Engineer: The target is a PTS EIIA type-4 domain-containing protein from Lachnospiraceae, and the site is a patch of helices with an adjoining loop. Our binder is a nanobody.

Target sequence: MVGLIIASHGEFCEGLKKTAEMFTGPIAQCRALPLQPGMTGEAYDVILEEAIDALDEGQGVVVMTDLKGGTPFNRCAGMVFRGKRIRVLTGMNLPMVMSVGLMLDRNIPMEEIAKEALEAAASGISAINKD

Starting nanobody: QVQLVETGGGLVQAGGSLRLSCAASGSTSGIRMMGWFRQAPGKEREFVATIFWRSGSTYYADSVKGRFTISRDNGKNMVYLQMHSLKPEDTAIYYCAAVSLRVDGYGGPLQYWGQGTQVTVSS

Predicted complex (target, then binder):
Amino acid sequence: MVGLIIASHGEFCEGLKKTAEMFTGPIAQCRALPLQPGMTGEAYDVILEEAIDALDEGQGVVVMTDLKGGTPFNRCAGMVFRGKRIRVLTGMNLPMVMSVGLMLDRNIPMEEIAKEALEAAASGISAINKD
Amino acid sequence: QVQLVETGGGLVQAGGSLRLSCAASGSTSGIRMMGWFRQAPGKEREFVATIFWRSGSTYYADSVKGRFTISRDNGKNMVYLQMHSLKPEDTAIYYCAAVSLRVDGYGGPLQYWGQGTQVTVSS
Repeated sequence: MVGLIIASHGEFCEGLKKTAEMFTGPIAQCRALPLQPGMTGEAYDVILEEAIDALDEGQGVVVMTDLKGGTPFNRCAGMVFRGKRIRVLTGMNLPMVMSVGLMLDRNIPMEEIAKEALEAAASGISAINKD
Repeated sequence: QVQLVETGGGLVQAGGSLRLSCAASGSTSGIRMMGWFRQAPGKEREFVATIFWRSGSTYYADSVKGRFTISRDNGKNMVYLQMHSLKPEDTAIYYCAAVSLRVDGYGGPLQYWGQGTQVTVSS
């Protein structure tokens, strides 16, 4: 089973996980990892590494982040450099989490899950115009 | 709403073959992937195979890999499960499933299930 981390500045990730689970039911092998106010990047690394190691059952972990270039994203990039089996996504939204939450237990490779997650996220973004 | 109807189940001897079909109807434009699950008596429903609707990429449970093939017919909204080298342990109700993420509306379940079709493999 591929693991899922939802990482954000503050509690956004917890809200996303809860809301997605209203539609998917409980998402197995999923953790929300908020960067709390005042938490250092080094303290976040400890939490992040523990979660990656706990969730990687040999198939890897997809990591969703809120903001490209923010602390959660940058620390995940460091974990990639350290050889952790993760795939890091940015710009997370509800469709991204909902789509992945239904794929984790289907023997789908981490790379294909990440690809579908990006497509689902993009397809949920639109505008409605009044002519 | 997506409706799924399975056909093709039945009784077969060990070593035999069956082909299951699943027809999808209703609001099918949002389907992202389809697949098959099965449930043996007294056991939990388990994953069998999945196919991504656009790419056609396929993935299988380890217990069926090399024996089962999932496929689709894009023009007919059909998904198939070709089963070969059947074993008594493959005996189960087989359920078609679809994952749909509707882009033009938000509501209803994300995962739809058929009623199931019985497959019985005798020794």

Analyst: The structures are computed, so read every effect on binding as a prediction, not a measurement. Numbering is sequential along each chain, with no antibody scheme. At the start, the binder's framework, CDR1 and CDR2 meet the target loop at Arg106 to Pro109. Binder Arg32 forms salt bridges with target Glu116 and Glu119, while CDR3 covers a hydrophobic patch including target Phe23, Met98 and Leu102.

Engineer: True or false: F52I makes the nanobody a weaker binder.

Analyst: False, it is predicted to bind more strongly. In CDR2, Phe52 lies against target Met103, Ile108 and Glu116, and isoleucine keeps only Glu116. However, binder Arg54 now reaches target Glu119, Ser55 hydrogen-bonds to target Glu112, and Tyr59 meets target Asn107. The smaller side chain may let CDR2 settle closer. This becomes the current lead.

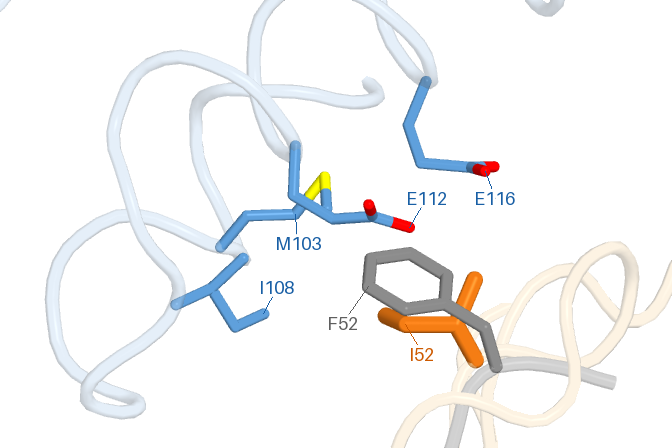
F52I near target Met103, Ile108, Glu112 and Glu116, with the old side chain gray, the new one orange and target residues blue. In every panel, a dashed line is a polar contact in that particular model; a bond that most other predictions lack is treated as absent in the text.

Engineer: Is G107Y deleterious to binding?

Analyst: No, it is predicted to be neutral. Gly107 in CDR3 only grazes target Met22 and Phe23, and tyrosine merely brushes Phe23. The ring appears to find no pocket, and the lead keeps glycine.

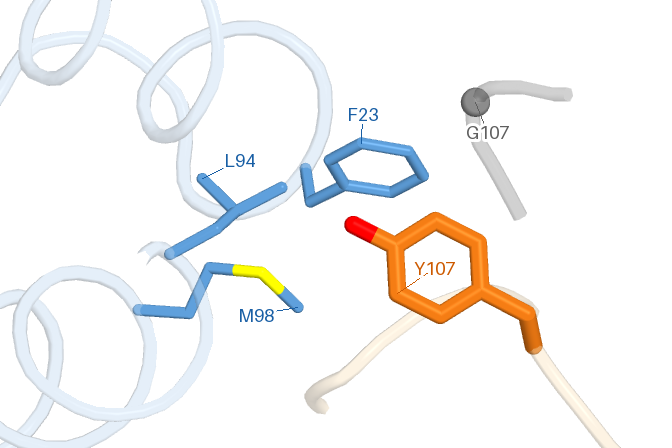
G107Y near target Phe23, Leu94 and Met98, with the old binder laid onto the new pose.

Engineer: Should I52H be considered a downgrade from the current lead?

Analyst: Yes, a large predicted downgrade. Binder Ile52 rests against target Glu116, but the histidine variant has no reliable pose, so its contacts are unknown. A polar ring may suit this partly hydrophobic spot poorly. Ile52 stays.

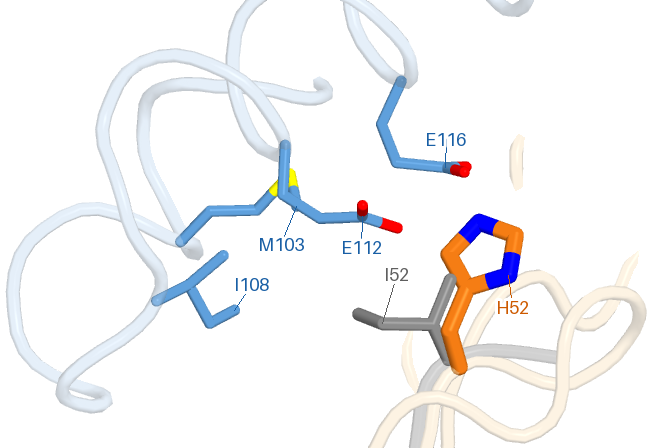
I52H laid onto the earlier pose, near target Met103, Ile108, Glu112 and Glu116.

Engineer: True or false: R32S+S57W weakens binding.

Analyst: True, the modelled binding is weaker. Arg32 in CDR1 has a salt bridge to target Glu116 and leans on Ala120, whereas serine hardly reaches Glu116. In CDR2, Ser57 skims target Glu112, and tryptophan finds no lasting partner. Binder Leu101 also loses target Met98. The missing charge pair is a plausible cause, though neither change is tested alone. Both are dropped.

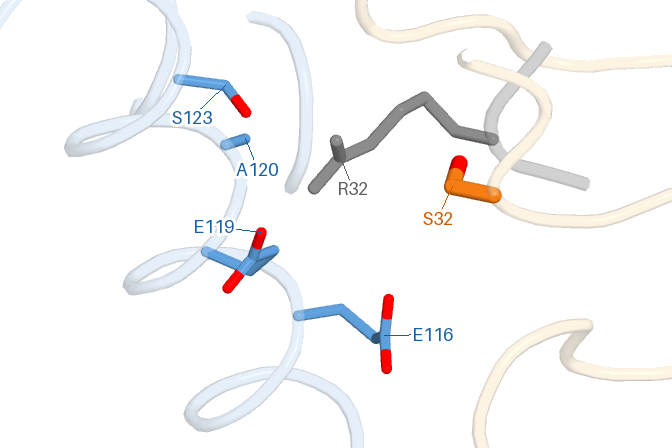
R32S with target Glu116, Glu119, Ala120 and Ser123.

Engineer: Does G107S harm binding?

Analyst: No, the computed effect is neutral. Serine makes the same faint contact with target Met22 and Phe23 as glycine, and its hydroxyl gains no hydrogen bond to the target. The lead is unchanged.

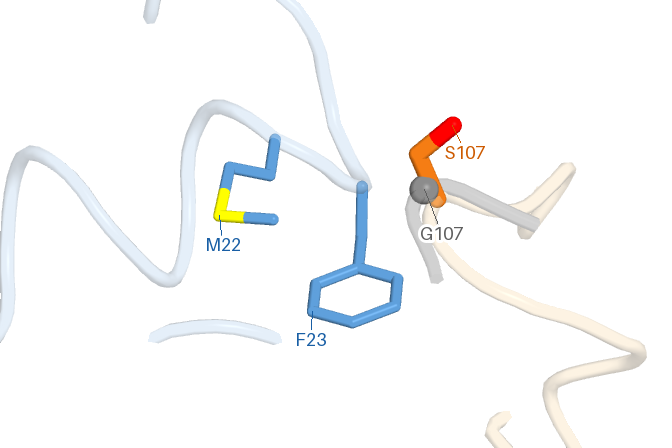
G107S beside target Met22 and Phe23.

Engineer: Would M33N+L101Y count as a downgrade?

Analyst: Yes, a predicted downgrade, so it is set aside. Met33 in CDR1 nestles against target Leu102, Met103 and Arg106, while the shorter, polar asparagine only brushes Arg106. In CDR3, Leu101 contacts target Met98 and Ser99, but tyrosine lies against Ser123 instead. Binder Thr50 and Tyr59 also lose target Arg106 and Asn107, respectively. Both changes appear to give up hydrophobic packing, and their shares of the loss are unresolved.

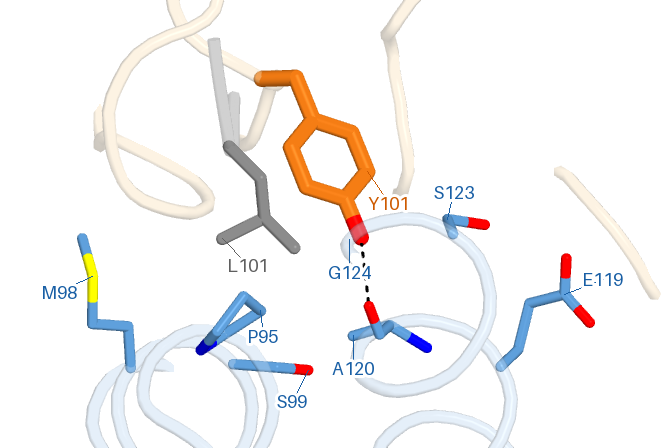
L101Y among target Pro95, Met98, Ser99, Ala120 and Ser123.

Engineer: True or false: G107M makes a weaker binder.

Analyst: False; predicted binding barely shifts. Methionine keeps only glycine's glancing contact with target Phe23. Binder Leu110 gains a backbone-to-backbone hydrogen bond with that residue, but no clear advantage follows, and the lead stands.

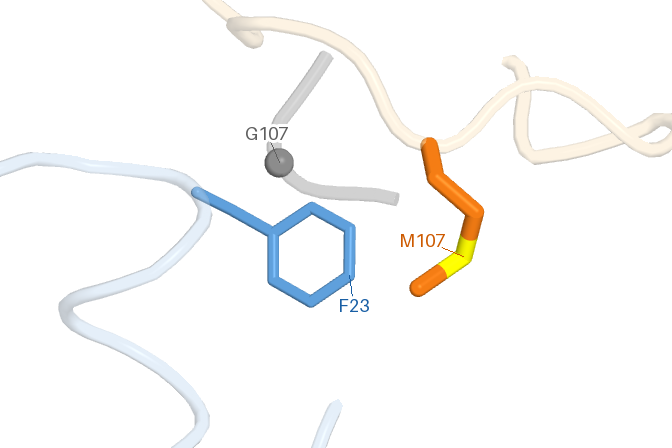
G107M near target Phe23, with the old binder laid onto the new pose.

Engineer: Is I52Q+S57Y deleterious?

Analyst: Yes, severely so in the prediction, and it is discarded. In the lead, Ile52 contacts target Glu116 and Ser57 grazes target Glu112. The variant cannot be placed with confidence, so there are no new contacts to compare. A polar residue at binder position 52 may be the trouble, as with histidine, but so may bulk at 57.

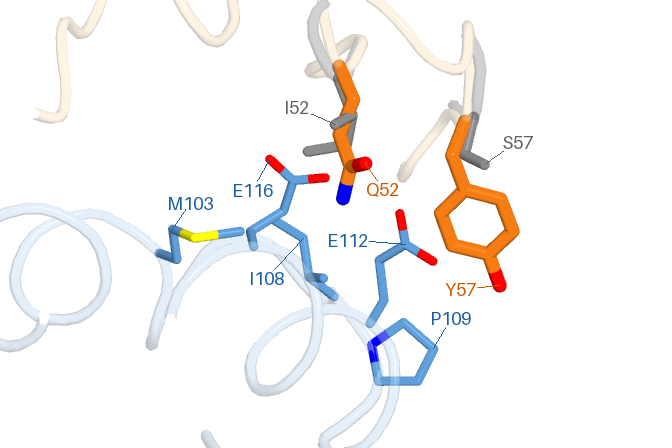
I52Q+S57Y laid onto the earlier pose, near target Met103, Ile108, Pro109, Glu112 and Glu116.

Engineer: Is G107K a step down from the current lead?

Analyst: No, it is modelled as essentially a lateral move and is not adopted. Glycine's light touch on target Met22 and Phe23 disappears, and lysine has no stable partner. Aromatic, polar, aliphatic and charged residues all behave alike here, suggesting that this binder position sits at the rim.

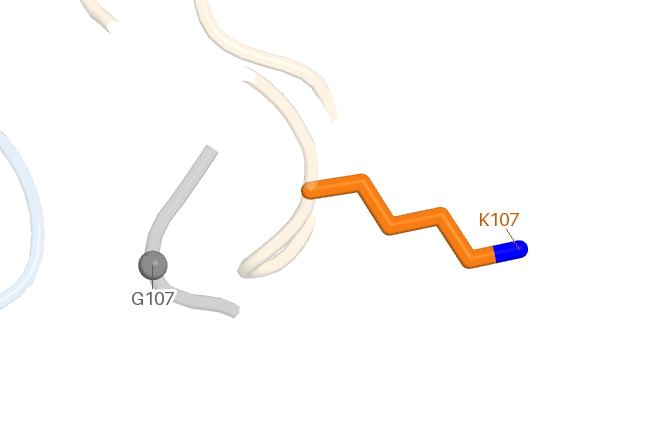
G107K with the old binder laid onto the new pose and no target residue close enough to draw.

Engineer: True or false: Y106H+L110M weakens binding.

Analyst: False, binding is predicted to strengthen. Both changes are in CDR3. Tyr106 rests on target Met22, while histidine has no persistent contact. Leu110 sits against target Phe23, Met98 and Leu102; methionine keeps the first two and adds a backbone-to-backbone hydrogen bond with Phe23. Its flexible, unbranched side chain may help the backbones meet. Still, that bond also appears with G107M without clear benefit, and neither change is isolated. Both join F52I in the current lead.

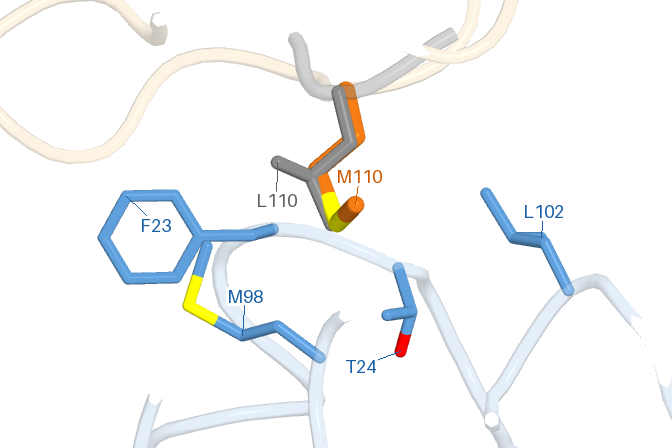
L110M with target Phe23, Thr24, Met98 and Leu102.

Engineer: Is S57G+G108S harmful to binding?

Analyst: No, it is expected to be neutral. In this lead, binder Ser57 hydrogen-bonds to target Glu112, which glycine only skims. In CDR3, Gly108 grazes target Met22 and Phe23, and serine just Phe23. The hydrogen bond seems dispensable, unless the second change compensates. Neither is kept.

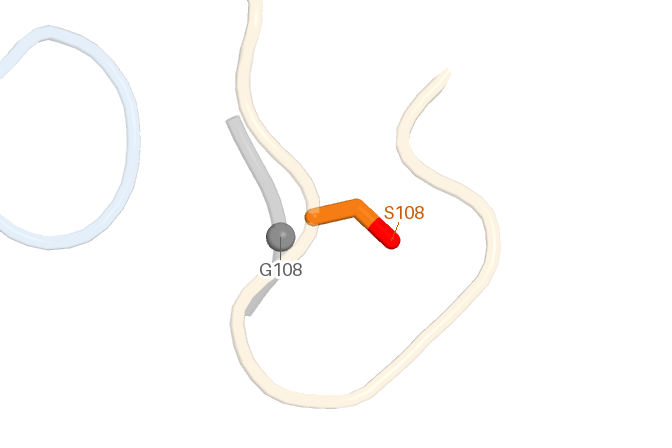
G108S, with no target residue close enough to draw.

Engineer: Should we regard Y59F+P109R as a downgrade?

Analyst: No, the prediction is a sideways move, leaving the lead as it is. In CDR2, phenylalanine loses Tyr59's hydrogen bond to target Glu112 but preserves its packing against Asn107, Ile108, Pro109 and Glu112. That suggests the ring matters more than the hydroxyl. At binder position 109 in CDR3, proline and arginine both scarcely reach target Phe23.

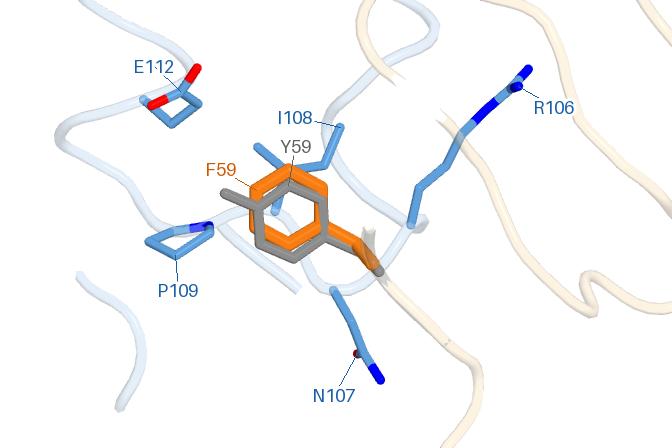
Y59F beside target Arg106, Asn107, Ile108, Pro109 and Glu112.

Engineer: True or false: R54I+S57H makes binding weaker.

Analyst: True, it is computed to be weaker. Binder Arg54 lies along target Glu119, and isoleucine loses that contact. Histidine retains Ser57's hydrogen bond to target Glu112 and adds packing there. Elsewhere, binder Arg32 loses its hydrogen bond to the target Glu116 backbone, and binder Val103 leaves target Phe23. Removing a positive charge beside an acidic helix may hurt, though histidine could contribute. The pair is dropped.

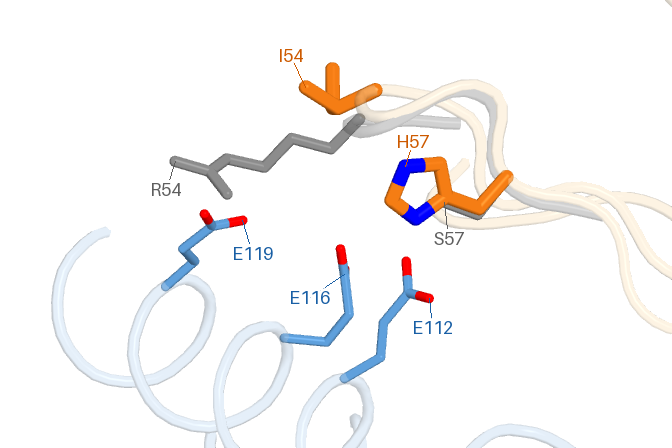
R54I+S57H with target Glu112, Glu116 and Glu119.

Engineer: Is T50R deleterious to binding?

Analyst: Yes, the predicted harm is large. Thr50 in CDR2 fits against target Arg106 and Ile108, and with arginine no trustworthy pose emerges. A long cation might crowd this spot and repel target Arg106, but that is inferred from the old contacts alone. Threonine stays.

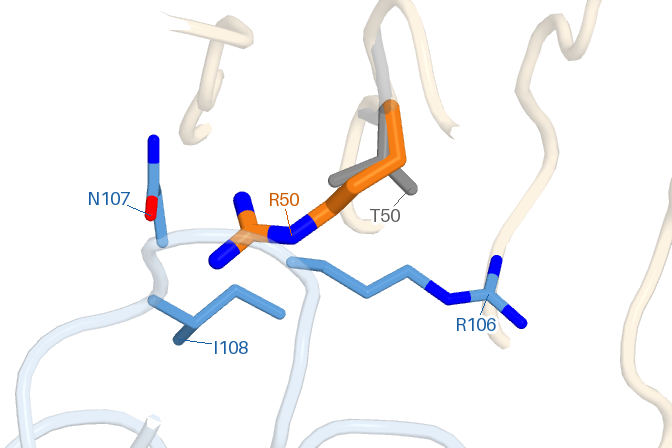
T50R laid onto the earlier pose, near target Arg106, Asn107 and Ile108.

Engineer: Does Y59N amount to a downgrade?

Analyst: Yes, a steep one in the prediction. Asparagine still meets target Asn107 and Ile108 but loses Pro109 and Glu112, including the hydrogen bond. Other contacts reshuffle: binder Arg32 trades target Ala120 for Glu119, Met33 trades target Leu102 for Ile108, Phe47 gains target Asn107, and Arg54 loses target Glu119. Since the phenylalanine variant holds up, the broad aromatic surface is probably what counts. Tyr59 remains.

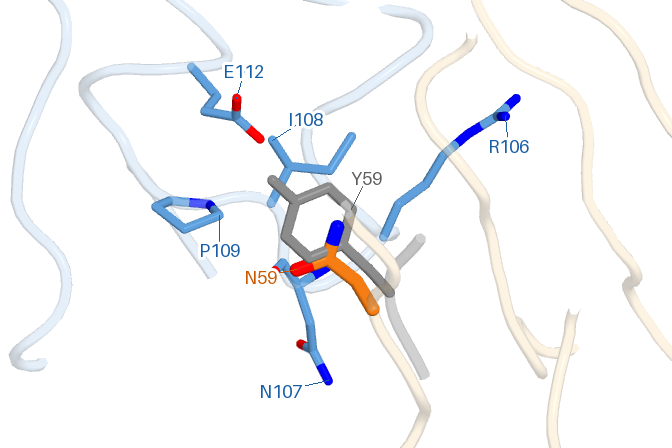
Y59N with target Arg106, Asn107, Ile108, Pro109 and Glu112.

Engineer: True or false: S55R+L101V gives a weaker binder.

Analyst: True, it is predicted to be weaker and is not kept. Binder Arg55 replaces serine's hydrogen bond to target Glu112 with salt bridges to Glu112, Glu116 and Glu119, and touches Lys115. But valine loses Leu101's hold on target Met98, Ser99 and Ala120. Despite some gains elsewhere, binder Met33 and Val103 also lose target Leu102 and Phe23, respectively. Exposed salt bridges may not repay lost hydrophobic packing, although the two changes cannot be judged separately.

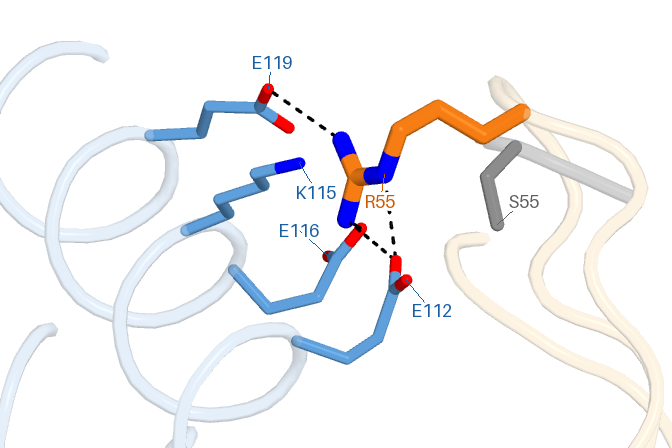
S55R near target Glu112, Lys115, Glu116 and Glu119.

Engineer: Is G107Y+M110S detrimental?

Analyst: Yes, modelled binding suffers. Binder Met110 has its backbone bond to target Phe23 and packs against Phe23 and Met98, whereas serine only brushes Leu102. Binder Tyr107 makes no lasting contact, and Leu101 loses target Met98. Because G107Y alone is neutral in an earlier lead, M110S is the likelier cause, perhaps because a hydrophobic side chain holds this backbone in place. The lead stands.

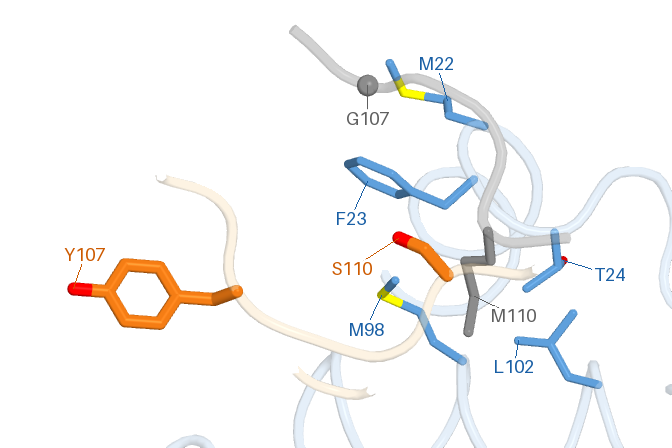
G107Y+M110S with target Met22, Phe23, Thr24, Met98 and Leu102.

Engineer: Should P109I be considered a downgrade from the current lead?

Analyst: Yes, a large predicted downgrade, so proline stays. Binder Pro109 hardly touches target Phe23, while isoleucine settles on target Ser99. Binder Thr50 and Gln111 gain contacts, but Leu101 loses target Met98 and Ser99, and Met33 loses target Leu102. The variant with arginine here is tolerated, so proline itself seems unnecessary. The branched isoleucine may instead displace Leu101.

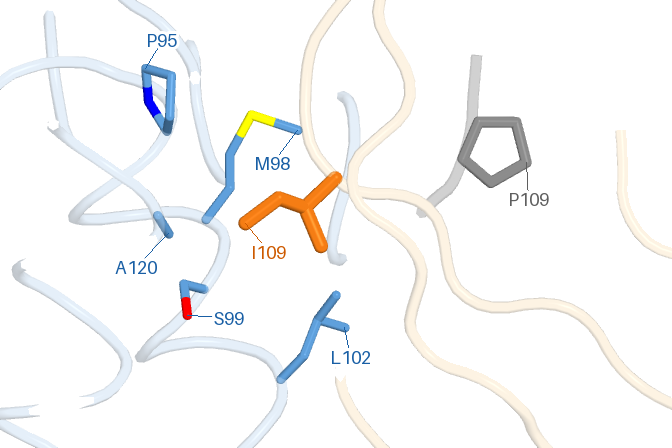
P109I near target Pro95, Met98, Ser99, Leu102 and Ala120, with the old binder laid onto the new pose.

Engineer: Which design comes out best overall?

Analyst: The one carrying F52I+Y106H+L110M. It is predicted to bind far better than the start, with a confidently modelled interface.

Final sequence: QVQLVETGGGLVQAGGSLRLSCAASGSTSGIRMMGWFRQAPGKEREFVATIIWRSGSTYYADSVKGRFTISRDNGKNMVYLQMHSLKPEDTAIYYCAAVSLRVDGHGGPMQYWGQGTQVTVSS

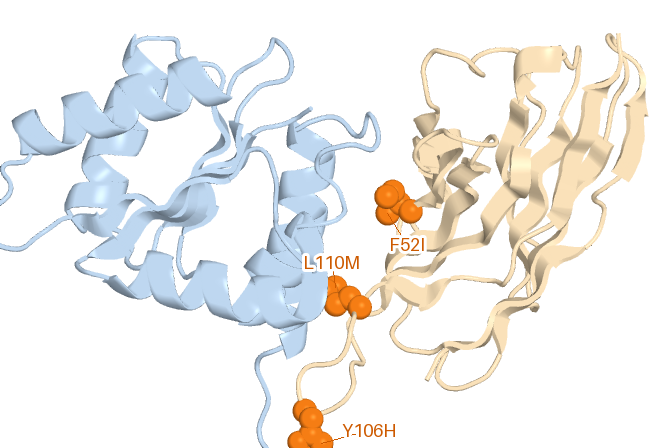
The final complex, with the target pale blue, the binder pale orange and side chains that differ from the start as orange spheres.

Engineer: What does this target want from a binder?

Analyst: The predictions favor close packing around the target's Leu102 to Pro109 loop, supplied by binder Met33, a compact Thr50, an aliphatic Ile52 and an aromatic ring at 59. Binder Phe37, Phe47 and Gln111 help surround target Arg106, though they are not varied. Facing the acidic helix of target Glu112, Glu116 and Glu119, the favored design keeps arginines at 32 and 54, with small hydrogen-bond donors nearby. Over target Phe23 and Met98, the predictions favor hydrophobic side chains with enough reach, namely binder Leu101 and Met110, the latter introduced together with His106.

Binder position 107 tolerates varied chemistry with no predicted gain. The predictions argue most strongly against arginine at 50, polar residues at 52, losing the ring at 59 and isoleucine at 109. Paired changes also caution against shortening binder residues 32, 33, 54, 101 or 110, and against accepting new contacts at the cost of existing hydrophobic packing.